# A nanobody against a MarR family regulator

The target was a MarR family transcriptional regulator from Bacillota.

Target sequence: MGDDSAKLVIALSRSYNVLFTLIEKNVRNYGLTVSEFGVLEALLHKGELPVQKLCEKVLVTSGSMTYIVNKLEEKGYVKRYKCEKDARIWLVRLTGPGHEFISKIYPQHEDFLRTILSEIDAAEKADLIESLFRMKDILERKP

Starting nanobody, numbered sequentially: QVQLQESGGGLVQPGGSLRLSCAASGTGSISDVVGWYRQAPGKERELVASIYLNGSGEYAESVEGRFTISRDNVKNTLYLQMNSLKPEDTAMYYCRDLETRSWGQGTQVTVSS

Co-folded model of the target and the binder:
């Protein structure tokens, strides 16, 4: 039988683990977890966001997001507040210090990613990206 | 679903410049990962450039240094600035949303003297 499904799962999971081990080591140099960095990155590029949108971008539960936001507030990097249009919605934004912090370190992180992935050319990266998003779409339709 | 529409193609002399635009419409905005592809007659579509939400772009070797990909996240628009155009750049240029895997209809770029 074609047993390539199991091989695909192994290839994806092992590639993910190696990649994110490297990313974790890099962001730890800035005093952050990967999830904390992901929140700051999302806010830098998209501006203030509802907690629900942050969960989607960082791929964590709302419970985990609450913990992450608490930690970033303790560090002085973010603030949360209620949406004017709907008080049930919590918004998160960067503070001045948070914006300065992520703006300073983000280019260094970008250079790090470019370096560790530099042996994969642009066309191969695009093919991988397309294939992974196709797989995501297929899986999202499963009950 | 994102619908993509390219514009800005045309006829230009070698060494000239063009700026392509790709606008998103329909139900949403352009995705975090988008790019430009091109297809010359008798050839397969090939990647020209891709760009991430943060503005970080990657380029095919054949266009590096001459083309610049950019995006305006407020206007939901993707751009390709093409400088120092050569006859081999003649192709139909397509906007590609790599996350939704949507294509635009294409815009023709013709470089001839």
């Amino acid at each position: 039988m074609g047993d390539d499904s199991a091989k695909l799962v192994i290839a994806l999971s092992r590639s993910y683990n190696v990649l994110f081990t490297l990313i974790e080591k890099n962001v730890r140099n800035y005093g952050l977890t990967v999830s904390e960095f992901g929140v700051l990155e999302a806010l830098l590029h998209k501006g203030e966001l509802p907690v629900q949108k942050l969960c989607e971008k960082v791929l964590v539960t709302s419970g985990s997001m609450t913990y992450i936001v608490n930690k970033l507030e303790e560090k002085g990097y973010v603030k949360r507040y209620k949406c004017e249009k709907d008080a049930r919605i919590w918004l998160v934004r960067l503070t001045g210090p948070g914006h300065e912090f992520i703006s300073k370190i983000y280019p260094q992180h970008e250079d790090f990613l470019r370096t560790i992935l530099s042996e994969i050319d642009a066309a191969e990266k695009a093919d991988l990206i397309e294939s992974l998003f196709r797989m995501k779409d297929i899986l999202e339709r499963k009950p | 679903q994102v619908q993509l529409q390219e514009s800005g193609g045309g006829l230009v002399q070698p060494g000239g410049s063009l700026r392509l635009s790709c606008a998103a419409s329909g139900t949403g905005s352009i995705s975090d990962v988008v790019g430009w592809y091109r297809q010359a007659p008798g050839k397969e579509r090939e990647l020209v450039a891709s760009i991430y939400l943060n503005g970080s772009g990657e380029y095919a070797e054949s266009v590096e240094g001459r083309f610049t990909i950019s995006r305006d996240n407020v206007k939901n628009t993707l751009y390709l600035q093409m400088n120092s155009l050569k006859p081999e750049d003649t192709a139909m240029y397509y906007c590609r949303d790599l996350e939704t895997r949507s294509w635009g209809q294409g815009t023709q770029v013709t470089v001839s003297s």

All structures and binding effects described here were computed, not measured, and may be mistaken.

## The CDR1 and CDR3 contacts

The first round tried D32S in CDR1, and the predicted interaction lost strength against the starting design, which remained the incumbent. Asp32 had formed salt bridges with the target's Lys46 and Lys57. The variant could not be placed reliably, plausibly because a neutral serine could not balance those positive charges.

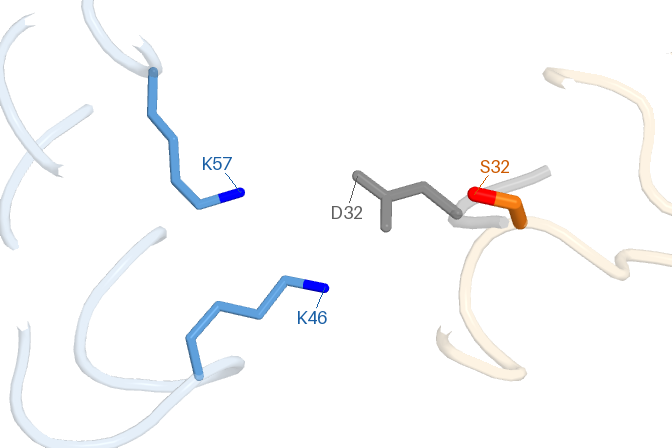
D32S beside target Lys46 and Lys57, with the old side chain gray, the new one orange and the target's residues blue. Throughout, dashed lines are the polar contacts of just the one model drawn; the text counts only contacts that most of the models share.

With L98V/E99V in CDR3, the binder was predicted to hold the target less firmly. Leu98 had rested on target Ala126 and Ile129, and Glu99 on target Phe133. The shorter valines may have fallen short of this largely nonpolar helical patch, but no dependable structure emerged to show it.

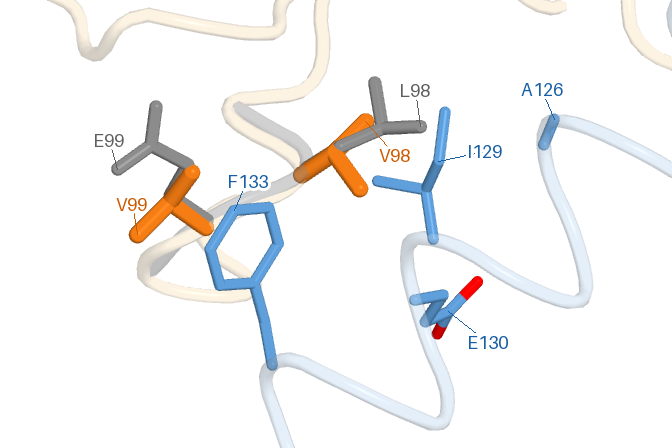
L98V/E99V, overlaid on the earlier pose, near target Ala126, Ile129, Glu130 and Phe133.

R101E, also in CDR3, likely made the nanobody a looser binder. Arg101 had lain against the target's Glu130 and like-charged Arg134 while forming a salt bridge with its Asp137. Reversing the charge presumably turned attraction to two acids into repulsion, although the variant's position was uncertain.

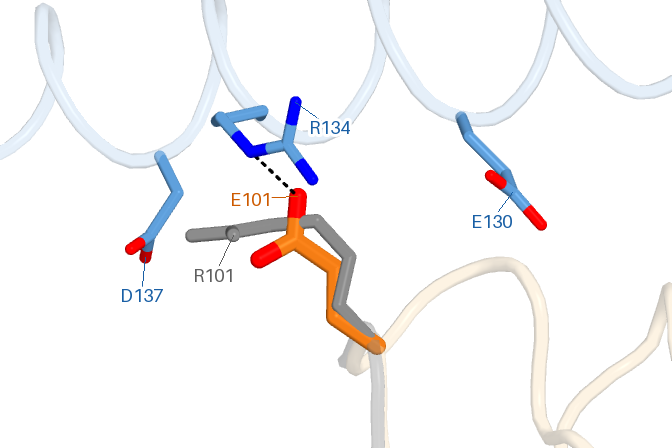
R101E with target Glu130, Arg134 and Asp137.

For V33L/L98F, binding was expected to be weaker than the incumbent's. Val33 in CDR1 and Leu98 had both touched target Ile129, so enlarging them together may have crowded one spot. No convincing binding mode was found, and neither swap could be blamed alone.

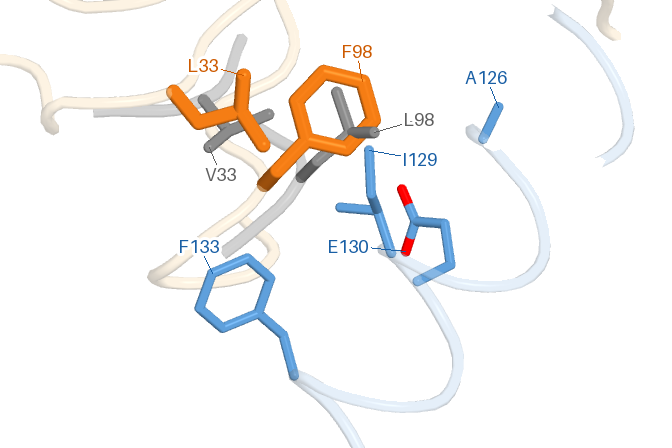
V33L/L98F near target Ala126, Ile129, Glu130 and Phe133.

The modelled interaction of Y52S/E99L lost strength against the incumbent. Tyr52 in CDR2 had only grazed target Glu41 and Tyr106, while Glu99 had leaned on target Phe133. Leucine would ordinarily suit an aromatic neighbour, and without a settled structure the contacts left the loss unexplained.

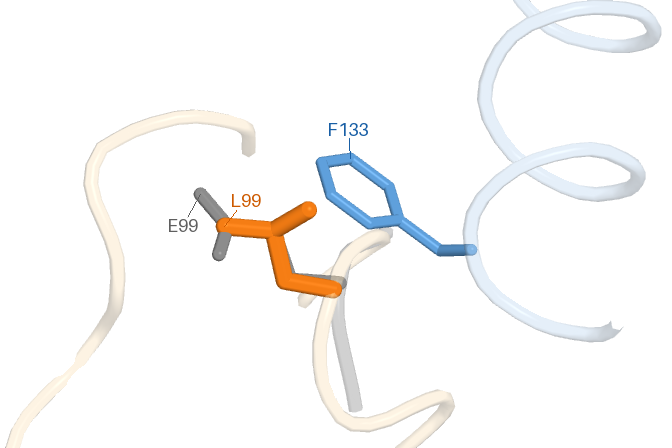
E99L, overlaid on the earlier pose, beside target Phe133.

With L98M/E99R, the binder held the target less firmly in the prediction. Two long, flexible side chains replaced those that had covered target Ala126, Ile129 and Phe133, and the charge at binder position 99 was reversed. Either change might have contributed; the new contacts could not be established.

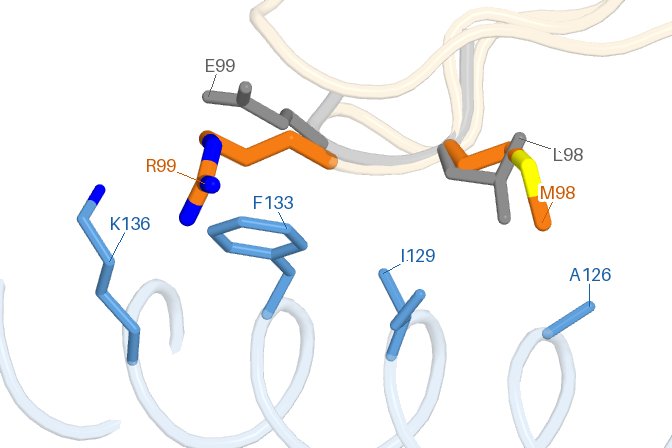
L98M/E99R, overlaid on the earlier pose, near target Ala126, Ile129, Phe133 and Lys136.

L98F/E99Q likely made a tighter binder, and this variant became the incumbent. Phe98 gave up the leucine's contact with target Ala126 but spread over Ile129, Glu130 and Phe133, and Gln99 stayed against that same Phe133. The binder's Val33 lost touch with target Ile129. A broad ring plausibly suited this patch when position 33 stayed small, though the round did not separate the two swaps.

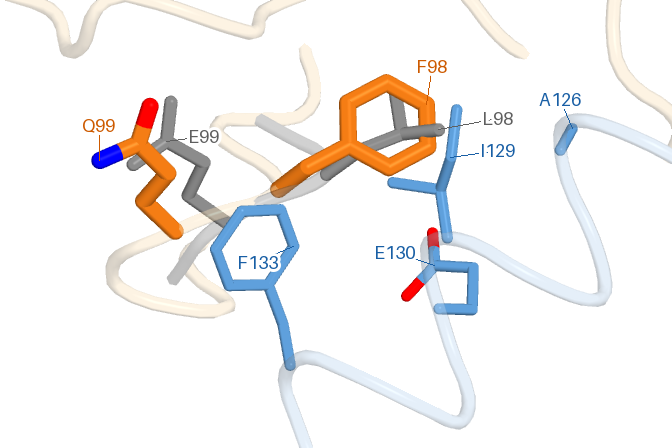
L98F/E99Q with target Ala126, Ile129, Glu130 and Phe133.

## CDR2 and the aromatic patch

For Y52P/L53E in CDR2, the expected binding was weaker than the new incumbent's. There, Tyr52 had hydrogen-bonded to target Glu41, whereas proline made no lasting contact. Glu53 traded the leucine's packing against target His45 and Lys46 for a salt bridge to that lysine, and the binder's Asn54 lost its hold on target Tyr106. The new charge pair apparently did not cover these losses.

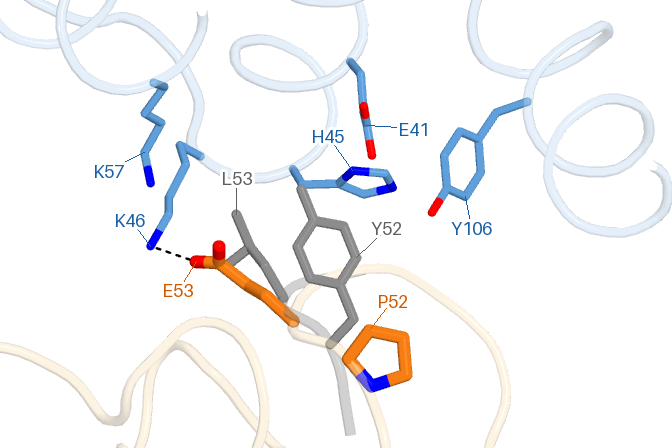
Y52P/L53E among target Glu41, His45, Lys46, Lys57 and Tyr106.

The computed interaction of L53E/Y59Q also lost strength. Glu53 again paired with target Lys46, while binder position 59 merely brushed target Ala122 before and after. Tyr52 lost its hydrogen bond to target Glu41, suggesting that nonpolar packing at position 53 supported the loop better than a salt bridge did.

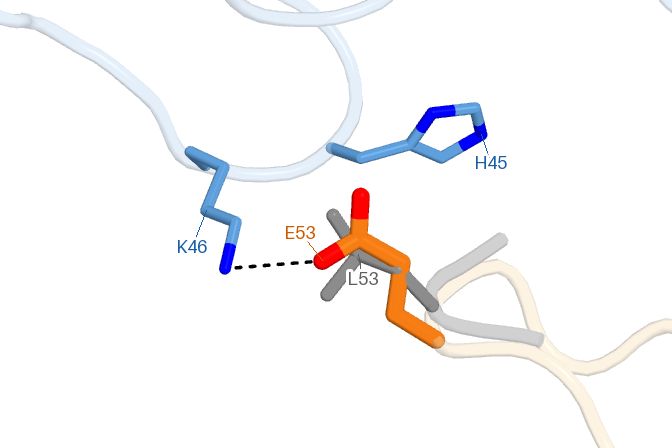
L53E beside target His45 and Lys46.

With N54S/F98W, the binder was predicted to hold the target far less firmly. Asn54 had touched target His45 and hydrogen-bonded to Tyr106, and Phe98 had covered the patch around target Phe133. Tryptophan may have been too bulky there, but the variant had no trustworthy placement to confirm this.

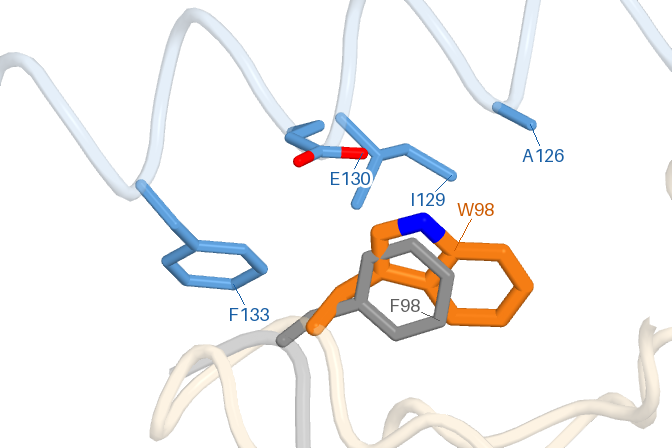
F98W near target Ala126, Ile129, Glu130 and Phe133.

N54S/Q99E likely made a far tighter binder, and both swaps were carried forward. Ser54 stayed against target His45 and Tyr106 but hydrogen-bonded to Glu110 instead of Tyr106. The restored Glu99 touched target Phe133 as glutamine had. A short hydroxyl suits a carboxylate partner, though either swap could have supplied the gain. The result also pointed to tryptophan as the previous round's likelier liability.

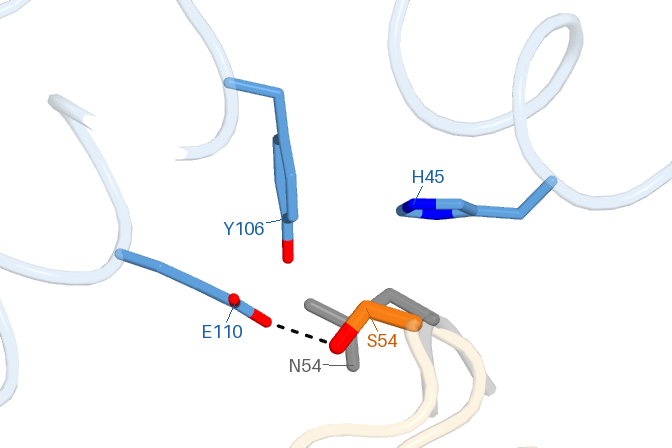
N54S with target His45, Tyr106 and Glu110.

For D32Y/F98T, binding was expected to be far weaker than the incumbent's. The swaps removed both the acid facing target Lys46 and Lys57 and the ring lying across target Ile129, Glu130 and Phe133. No reliable arrangement emerged, consistent with losing two anchors at once.

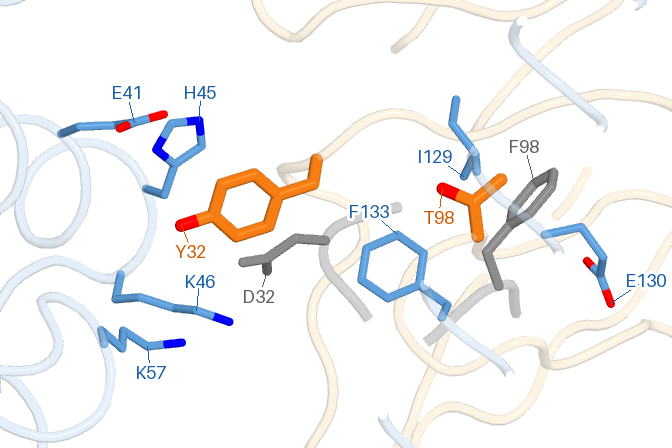
D32Y/F98T with target residues including Lys46, Lys57, Ile129 and Phe133.

The predicted interaction of L53I gained strength, making this variant the incumbent. Ile53 met target His45 and Lys46 just as leucine had, while the binder's Asp32 lost its salt bridge to target Lys57. The differently branched side chain may have fitted more snugly, but the contacts alone did not explain the gain.

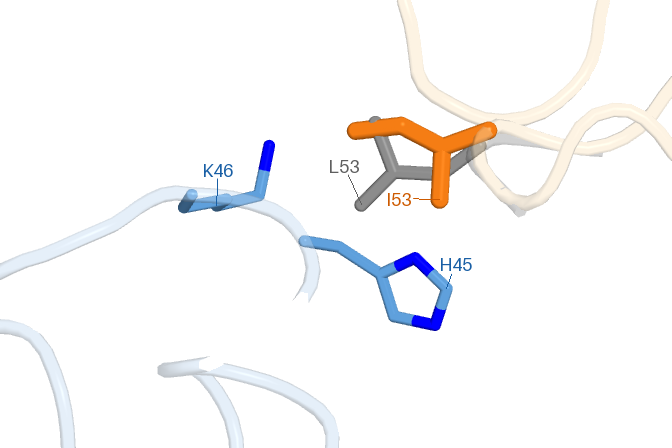
L53I beside target His45 and Lys46.

With S54R, the modelled binder held the target less firmly. Serine's contact with target Tyr106 and hydrogen bond to Glu110 gave way to glancing contacts with Leu44 and His45. The binder's Ser56 gained a backbone hydrogen bond to target Glu110, but its Glu58 stopped packing against target Lys125. Arginine seemed too long to use the nearby acid.

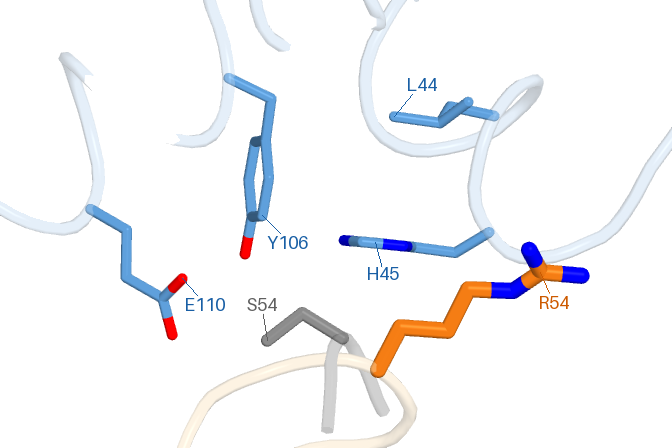
S54R among target Leu44, His45, Tyr106 and Glu110.

Y52L/S54R likely made a far looser binder. Arg54 now lay against target Leu44 and His45 and hydrogen-bonded to the Leu44 backbone, and the binder's Val33 and Ser56 gained contacts too. Yet the hydrogen bonds from Tyr52 to target Glu41 and from Ser54 to target Glu110 were gone. The steeper fall than with S54R alone suggested that the tyrosine mattered.

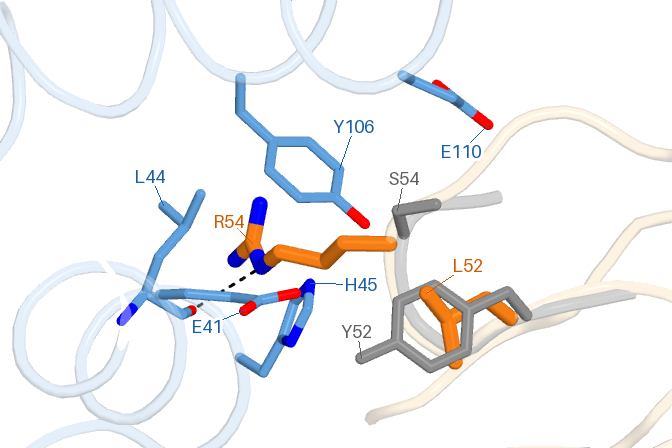
Y52L/S54R among target Glu41, Leu44, His45, Tyr106 and Glu110.

## The salt bridges along the target helix

For Y52F/R96T, the expected binding was weaker than the incumbent's. Lacking a hydroxyl, Phe52 could not hydrogen-bond to target Glu41 and only skimmed the surface. In CDR3, Thr96 offered nothing in place of the arginine's salt bridge to target Glu130, and framework Tyr37 lost its hydrogen bond to the same acid. Either site could have accounted for the decline.

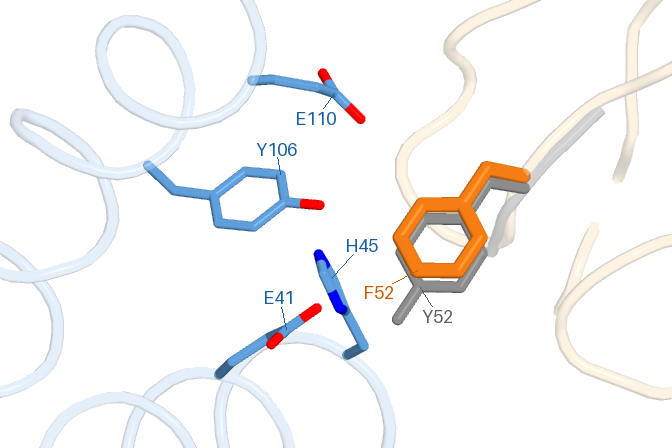
Y52F near target Glu41, His45, Tyr106 and Glu110.

The computed interaction of E58D/F98I lost a great deal of strength. Glu58 in CDR2 had touched target Ala122 and paired with Lys125, which the shorter aspartate apparently could not reach. Of the ring's former partners, Ile98 kept only target Phe133. Framework Tyr37 and Leu47 also lost their contacts, and gains at the binder's Asp32, Val33 and Arg101 did not compensate.

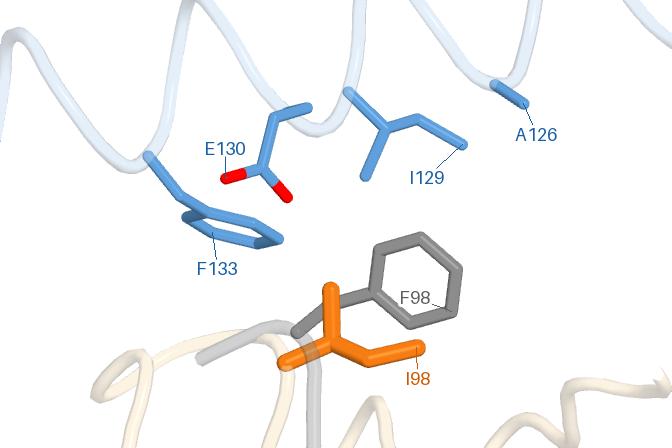
F98I near target Ala126, Ile129, Glu130 and Phe133.

## The whole interface

The best design came from the L53I round and carried L53I/N54S/L98F relative to the start. It was predicted to bind far more strongly than the starting nanobody, through a confidently modelled interface.

Final sequence: QVQLQESGGGLVQPGGSLRLSCAASGTGSISDVVGWYRQAPGKERELVASIYISGSGEYAESVEGRFTISRDNVKNTLYLQMNSLKPEDTAMYYCRDFETRSWGQGTQVTVSS

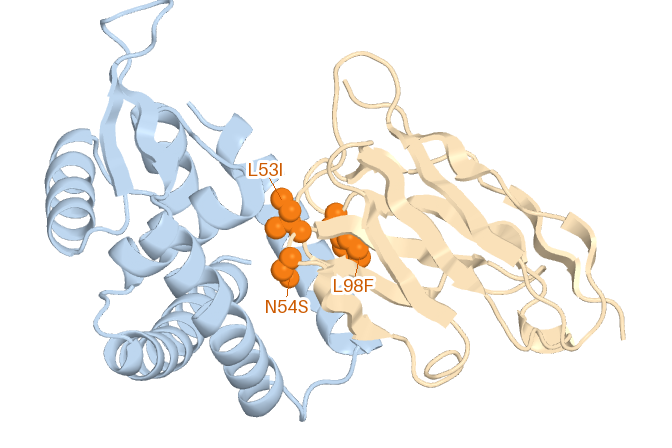
The final complex, with the target pale blue, the binder pale orange and the side chains changed by L53I/N54S/L98F as orange spheres.

The predictions favored a binder that combined nonpolar packing with well-matched charges. Phenylalanine at position 98 covered target Ile129, Glu130 and Phe133, flanked by Glu99 on Phe133 and by framework Leu47 on target Ala122 and Ala126. The binder's acids Asp32 and Glu58 met target Lys46 and Lys125, respectively, and its Arg96 and Arg101 met target Glu130 and Asp137, with framework Tyr37 also bonding to Glu130. In CDR2, the preferred set was tyrosine at 52 for target Glu41, isoleucine at 53 for His45 and Lys46, and a small hydroxyl at 54 for Glu110.

Single swaps argued against removing the acid at binder position 32, reversing the charge at 101 or placing arginine at 54. Paired swaps argued, less directly, against an acid at 53, replacing Tyr52, shortening Glu58 or Arg96, enlarging Val33 alongside Phe98, and putting anything smaller or bulkier than phenylalanine at 98. Overall, the predictions favored modest changes in shape that preserved the surrounding polar pairs.